How does a small protein take hold of a surface rich in alanine? A methyl group offers little to grip and nothing to hydrogen-bond with. Our site is a set of helices where alanines lie among a few larger hydrophobic side chains and several polar and charged ones. It belongs to 5-carboxymethyl-2-hydroxymuconate Delta-isomerase from Phyllobacteriaceae.

Here is the target: MPHITIEYSAGSSRRIDIDALARAVHSAAQSSGHFAPNVVRTFAQEANFSCVADEADDNCFVQIIMRMAPGRTREVRKEISQLVFAAAAYAVAKELERGRLGLRIDITESDPELSVSRNTLPL

And here is our starting design, a helical minibinder of 82 residues: MDEEDEEEIEREMRRNAEFFERLVEILKEAMKKNPLDLDKRIELAAEIMGNHMTGFGDFNDPRTKRYAEYLKKKFREKLGEQ

Predicted starting complex, target first:
């Protein structure tokens, strides 16, 4: 049940291969060893409007929000965030080196009493 | 970097060996999809590992940078022949 949302600032897709980024993030989460197979869902979406730092035209920002069920320790959640961040950072390494990109990941936990789902996807 | 620092970093590497191996595997997969600038990818890997070992979320921390500098050789050995 991890749901990953990749949000990126307006215009970032001109410099960042968003498909490659999303696939890298998705694959890293699946390979982290902390989720059952085939339960990861990854979405990438562009902001309709954004202001990034000093608003220089070339500024890009990518943030990754992972929502997961509770039960994992803080140490496990830290490991997950760092492994996924590593894959994301590799996918955008050229833009990080150029100095006009911010990259961030945060983890949140869902409340299972407030979640409803039905999944017919193959496991 | 002095010998006491190196001994500390090696001790932390042993404590974090499973994370190190998992990170290497994930980065090898990422490198297949983006096989660019090996030196920069080694640098990034070392920074992520250093951040994990020191527990800070900011790569600019001086202790994390010191760890990362030492760790580059470890990642060059693991990633440099891909």
């Amino acid at each position: 049940m991890p749901h990953i949302t990749i949000e990126y600032s307006a215009g970032s897709s001109r410099r960042i291969d968003i498909d490659a980024l999303a696939r890298a993030v998705h694959s890293a989460a699946q390979s982290s060893g902390h989720f059952a197979p085939n339960v990861v869902r990854t979405f990438a979406q562009e902001a309709n409007f954004s202001c990034v730092a000093d608003e220089a035209d070339d500024n890009c920002f990518v943030q990754i929000i992972m929502r997961m069920a509770p039960g994992r320790t803080r140490e496990v959640r830290k490991e997950i965030s760092q492994l996924v961040f590593a894959a994301a950072a590799y996918a955008v390494a050229k833009e990080l080196e150029r100095g006009r990109l911010g990259l961030r990941i945060d983890i949140t936990e869902s409340d299972p009493e407030l979640s409803v789902s039905r999944n017919t996807l193959p496991l | 970097m002095d010998e006491e620092d190196e001994e500390e970093i090696e001790r932390e590497m042993r404590r974090n060996a499973e994370f190190f191996e998992r990170l290497v595997e994930i980065l090898k997969e990422a490198m297949k999809k983006n096989p660019l600038d090996l030196d920069k990818r080694i640098e990034l890997a070392a920074e992520i590992m250093g951040n994990h070992m020191t527990g800070f979320g900011d790569f600019n921390d001086p202790r994390t940078k010191r760890y990362a500098e030492y760790l580059k050789k470890k990642f060059r050995e693991k990633l440099g022949e891909q």

Every structure and every effect on binding that we discuss is computed, and none has been measured. Each round mutates the current lead, the best design so far, and compares the variant with it.

We begin with K40D, in the binder's second helix, and it is predicted to be deleterious. A positive charge becomes a negative one on a shorter side chain. Neither the start nor this variant can be placed reliably on the target, so no contact explains the loss.

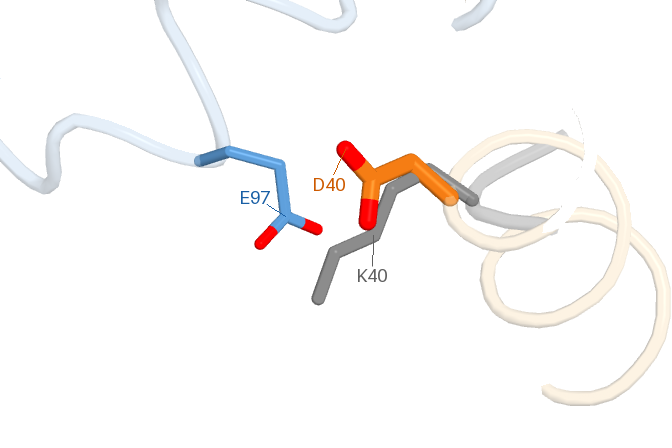
K40D near target E97, with the old side chain in gray, the new one in orange and the target in blue. Each close-up shows one of several predicted models, with close polar atoms joined by dashes; a bond that most other predictions lack is treated as absent in the text.

Round two, G55Y, is predicted to be neutral. A flexible loop glycine gives way to a large aromatic residue, but the binding mode remains uncertain, and we keep the starting design.

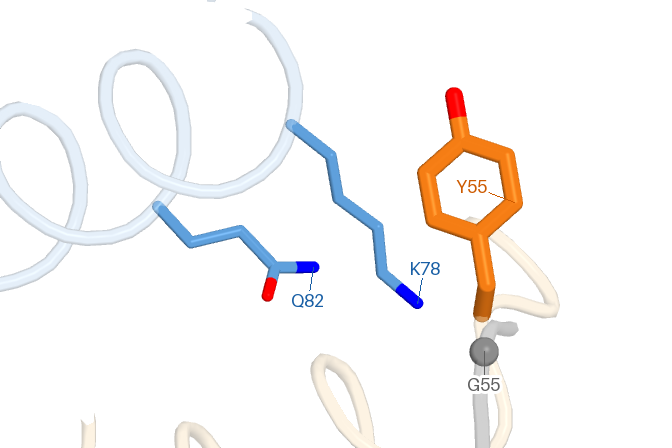
G55Y, shown with target K78 and Q82.

Next comes K40Y/A45L, which underperforms in silico. Both mutations add hydrophobic surface to the second helix, yet the binder still finds no definite position on the target.

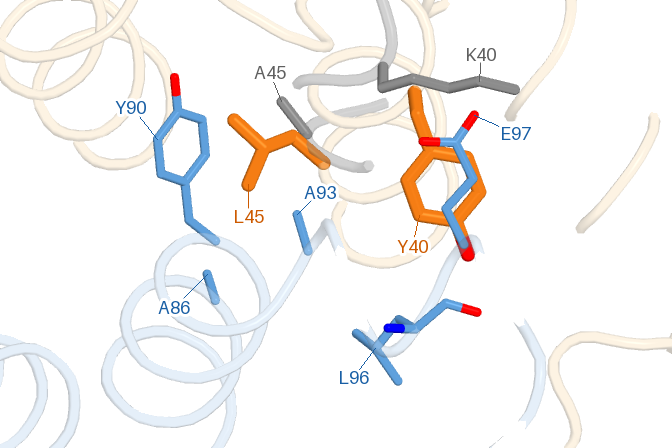
K40Y/A45L, with target A86, Y90, A93, L96 and E97.

In round four, L44S/L79V scores below the current lead. Leucines in the binder's second and third helices become smaller residues that favor a helix less. That might weaken the fold, though we have no dependable interface to inspect.

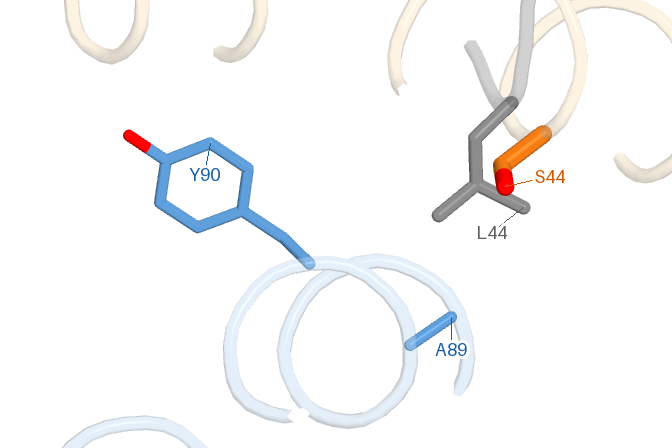
L44S, shown with target A89 and Y90.

L27W/L44I scores about level with the current lead. It puts a bulky indole on the first helix and a beta-branched side chain on the second, and leaves the docking unresolved.

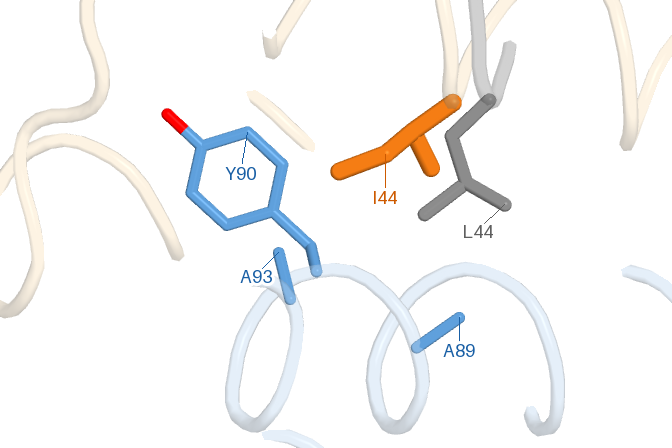
L44I, with target A89, Y90 and A93.

Round six, F19D/L23E, is predicted to be deleterious. Two hydrophobic residues of the first helix become acids. Carboxylates are costly to bury, which is one possible reason, but the models are too uncertain to confirm it.

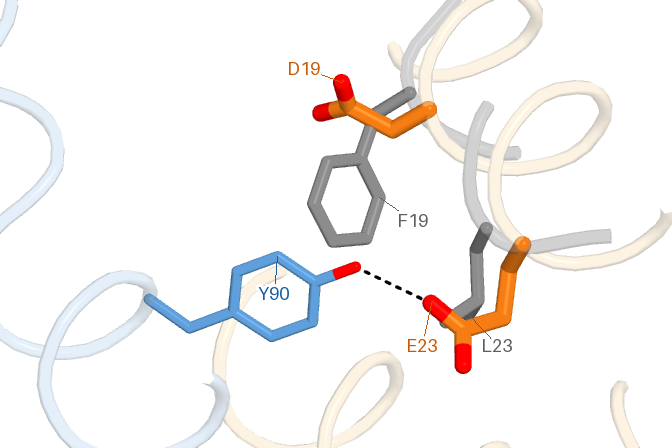
F19D/L23E with target Y90, the old binder superimposed on the new pose.

With L23I/L44V, the design underperforms in silico. Both positions stay hydrophobic but now branch close to the backbone, which helices generally tolerate less well. Again we have no trustworthy contacts to read.

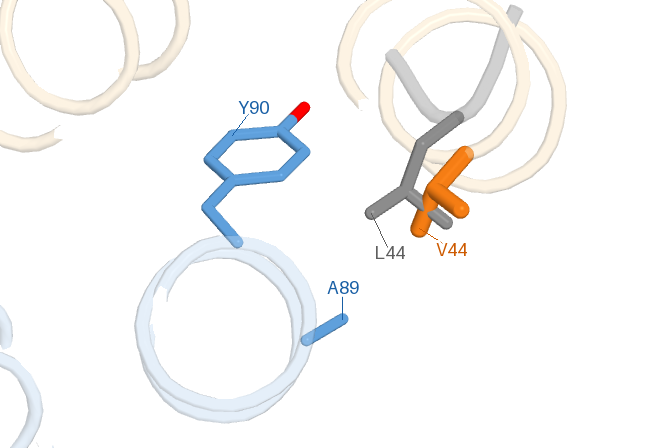
L44V, shown with target A89 and Y90.

Round eight is L36K, and its predicted effect is neutral. Putting a charge in the loop between the first two helices leaves the binder's placement as unclear as before.

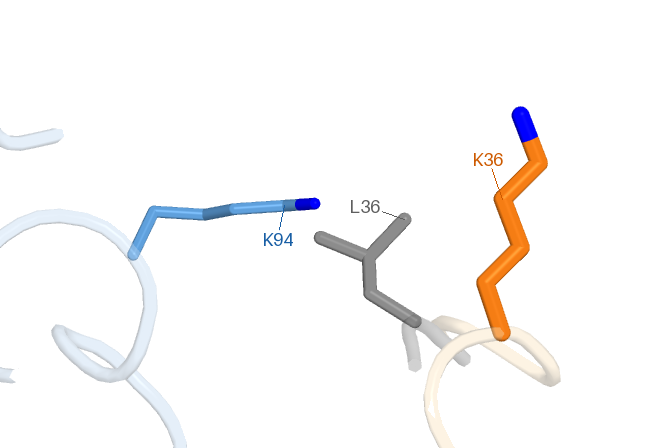
L36K, shown with target K94.

In the same loop, N34G makes little difference in silico. Glycine removes an amide side chain and frees the backbone, without producing a well-defined complex.

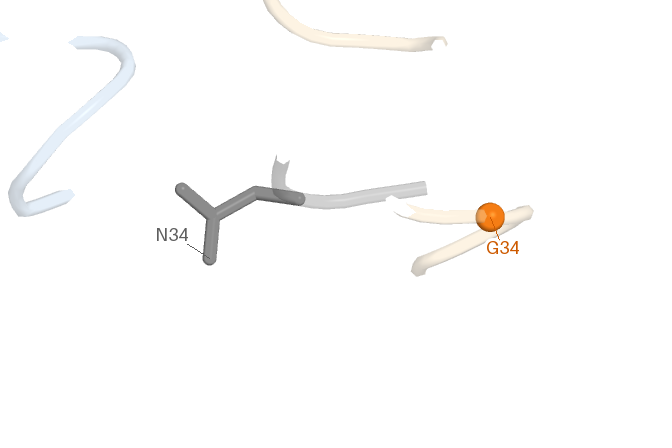
N34G, with the old binder overlaid on the new pose and no target residue near enough to draw.

Round ten, I26L, is also predicted to be neutral. It merely moves a branch point on a side chain of the first helix. The pose stays unsettled, and the starting design is still the current lead.

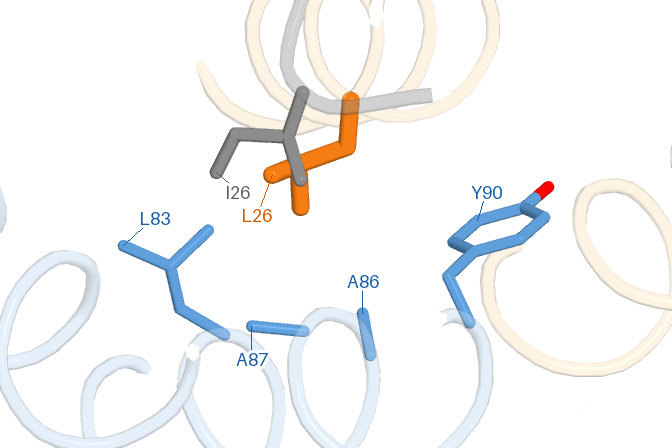
I26L with target L83, A86, A87 and Y90, the old binder superimposed on the new pose.

Round eleven, A30L/K40L, scores far above the current lead, and we carry both mutations forward. Now the model gives a definite interface. Binder L30, on the first helix, rests against target A24, A87 and Y90, while binder L40 lies against target E97. Leucine plausibly reaches a floor of alanines that another alanine is too short to touch, and it can also lie along the methylene groups of a glutamate. Since the two mutations arrive together, we cannot divide the credit.

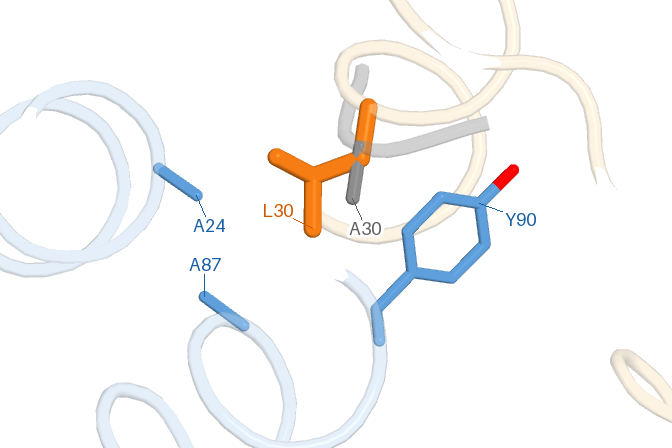
A30L, with target A24, A87 and Y90.

On that background, L23K/M31G is predicted to be strongly deleterious. In the current lead, these two residues of the first helix touch the target, L23 at target L83 and M31 at target Y90. The variant loses its reliable pose altogether. A charge beside a leucine, a missing side chain beside the ring, or a helix loosened by glycine could each contribute.

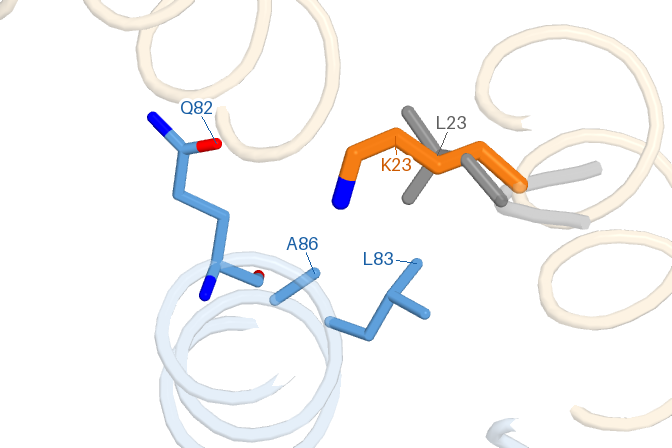
L23K with target Q82, L83 and A86, the variant overlaid on the earlier design's pose.

Round thirteen, L36N/E47D, scores far below the current lead, and the docking again becomes uncertain. Before the change, binder L36 covers target Y90 and A93 and makes a backbone hydrogen bond to Y90. Binder E47, in the second helix, has no consistent partner on the target. It is tempting to blame the lost leucine, but aspartate is also a poor helix former, and this round cannot separate the two. Recall that L36K was neutral, perhaps because that earlier design had no settled interface to lose.

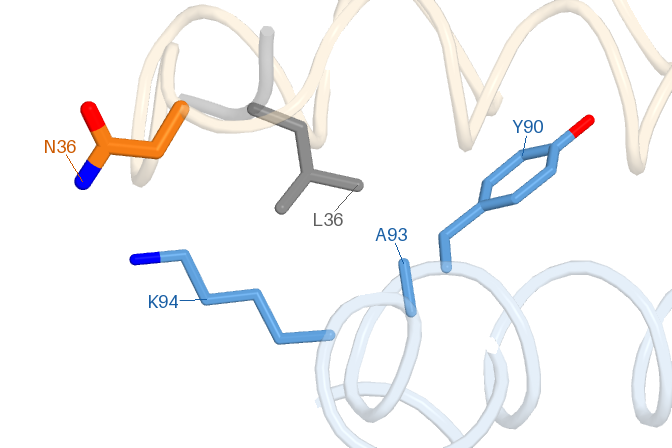
L36N, with target Y90, A93 and K94.

L27S/M31Y, both in the first helix, underperforms in silico. Binder S27 keeps the leucine's contact with target Y90 and adds a hydrogen bond to it, but Y31 fails to maintain the contact that methionine made with that residue. Elsewhere, binder L36 reaches target K94, binder L44 reaches target A93, and the backbone of binder R41 hydrogen-bonds to Y90. Against those gains, binder F19 and L23 leave target E79 and L83, respectively, and binder N34 loses its backbone bond to Y90. The interface seems to shift toward one end of the site at the expense of the other.

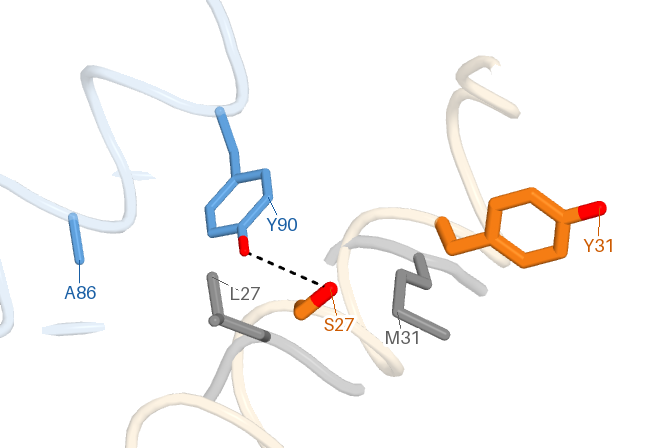
L27S/M31Y, with target A86 and Y90.

Round fifteen, L27Y/I48V, outperforms the current lead in silico and takes its place. Binder Y27 still lies against target Y90, but it also touches target A86 and hydrogen-bonds to its backbone. Notice the chemistry: even an alanine offers a polar partner, if a side chain can reach its main chain. On the second helix, the smaller V48 keeps target A86 and gives up F85. Binder L44 moves from target Y90 to A93, binder L23 leaves target L83, and binder L36 loses its backbone bond to Y90. The tyrosine's new contacts are an attractive explanation, although the valine may share in the gain.

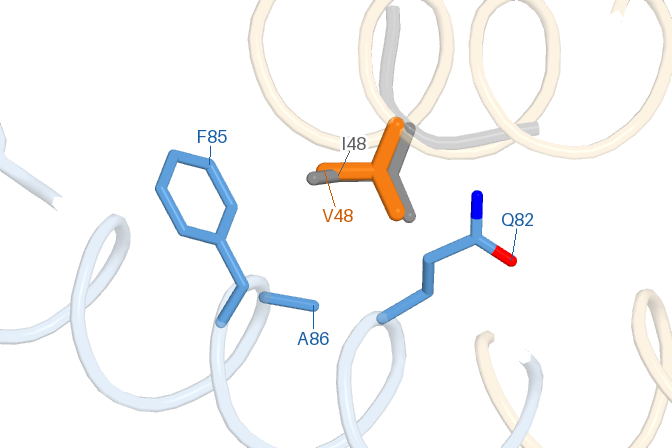
I48V, with target Q82, F85 and A86.

R41A, in the second helix, is predicted to be beneficial and joins the current lead. The arginine leaned on target Y90, whereas the alanine only grazes it. Meanwhile, binder L36 recovers its backbone hydrogen bond to Y90, and binder V48 picks up target Q82. We can infer that the long, charged side chain crowded this region, and that trimming it lets other residues settle more favorably.

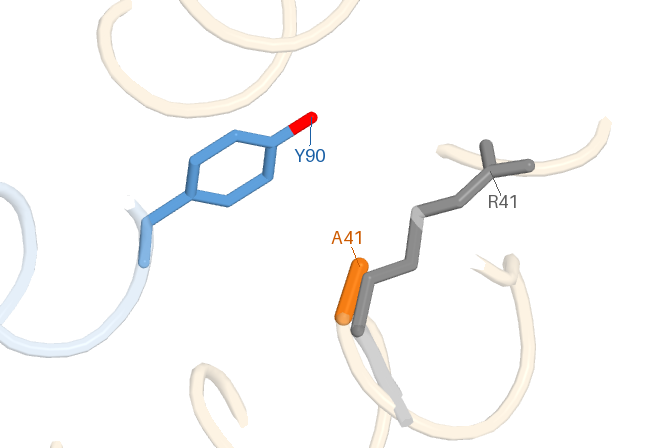
R41A, shown with target Y90.

Round seventeen, Y27I, scores below the current lead, so the tyrosine stays. Isoleucine retains target Y90 but loses both the packing against target A86 and the hydrogen bond to its backbone. Here position 27 changes alone, so we can say that tyrosine is favored over isoleucine. Whether the ring or the hydroxyl matters more remains open.

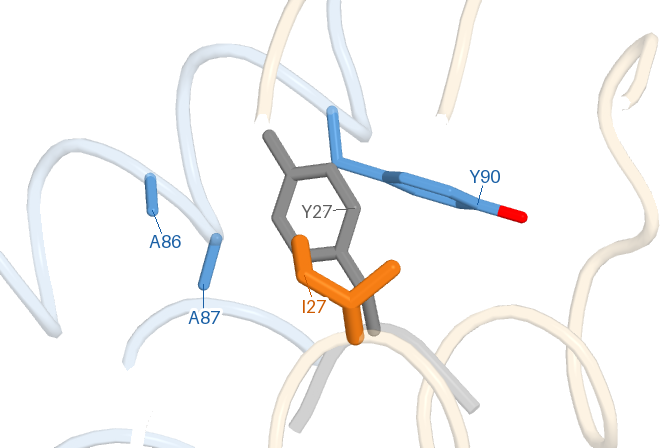
Y27I, with target A86, A87 and Y90.

F19Y, in the first helix, is predicted to be strongly deleterious and is not kept. Either ring contacts the same target residues, E79, Q82 and L83, so the local contacts do not explain a loss this large. Elsewhere, binder R22 slips off target S32 and binder V48 off target Q82. Perhaps the added hydroxyl is hard to accommodate and nudges the binder out of place.

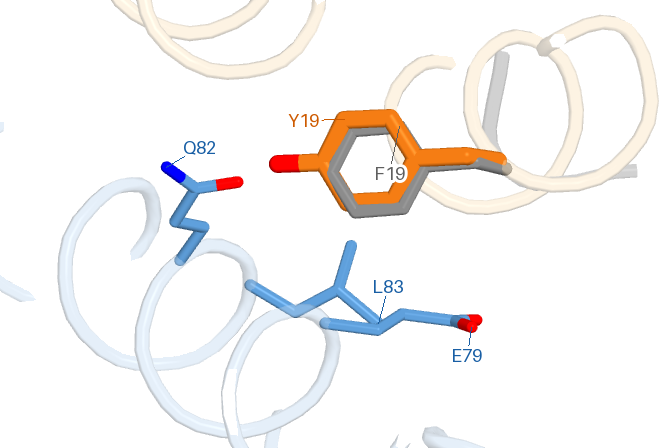
F19Y, with target E79, Q82 and L83.

The best design overall is therefore the one from round sixteen, carrying L27Y/A30L/K40L/R41A/I48V. It scores far above the start, and its interface is predicted with confidence.

Here is its sequence: MDEEDEEEIEREMRRNAEFFERLVEIYKELMKKNPLDLDLAIELAAEVMGNHMTGFGDFNDPRTKRYAEYLKKKFREKLGEQ

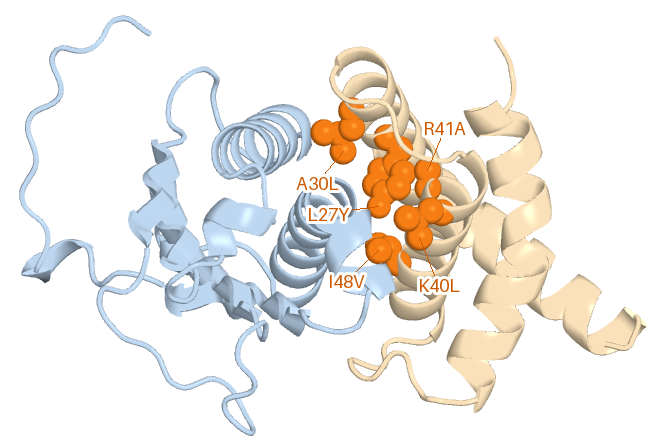
The whole final complex, with the target in pale blue, the binder in pale orange and the side chains that differ from the start as orange spheres.

So what does this target want from a binder? The predictions favor hydrophobic side chains that reach its alanines and surround its Y90. On the binder's first helix, that means leucine at 30, meeting target A24, A87 and Y90, and tyrosine at 27, spanning Y90 and the backbone of target A86. Binder M31 and the loop's L36 also lie against Y90, while the backbones of N34 and L36 hydrogen-bond to it. On the second helix, aliphatic residues at 40, 44 and 48 together cover target A93, A89 and A86, and a small alanine is favored over arginine at 41. Remember that the support for binder L30, L40 and V48 comes from paired mutations.

Toward the other end of the site, the predictions favor phenylalanine at binder position 19, against target E79, Q82 and L83. In the model, binder I26 touches target A28 and L83, binder R22 hydrogen-bonds to the backbone of target S31, binder N51 and H52 hydrogen-bond to target Q82, and binder F59 covers target F85, although no round tests those residues within a settled interface.

As for what to avoid, the predictions argue most directly against tyrosine at binder position 19 and isoleucine at 27. From paired mutations, they also caution against charges at 19 and 23, against replacing the methionine at 31, and against asparagine in place of the loop's leucine at 36. Above all, they favor a binder that encloses target Y90 while staying in touch with the far end of the site, around target Q82 and L83.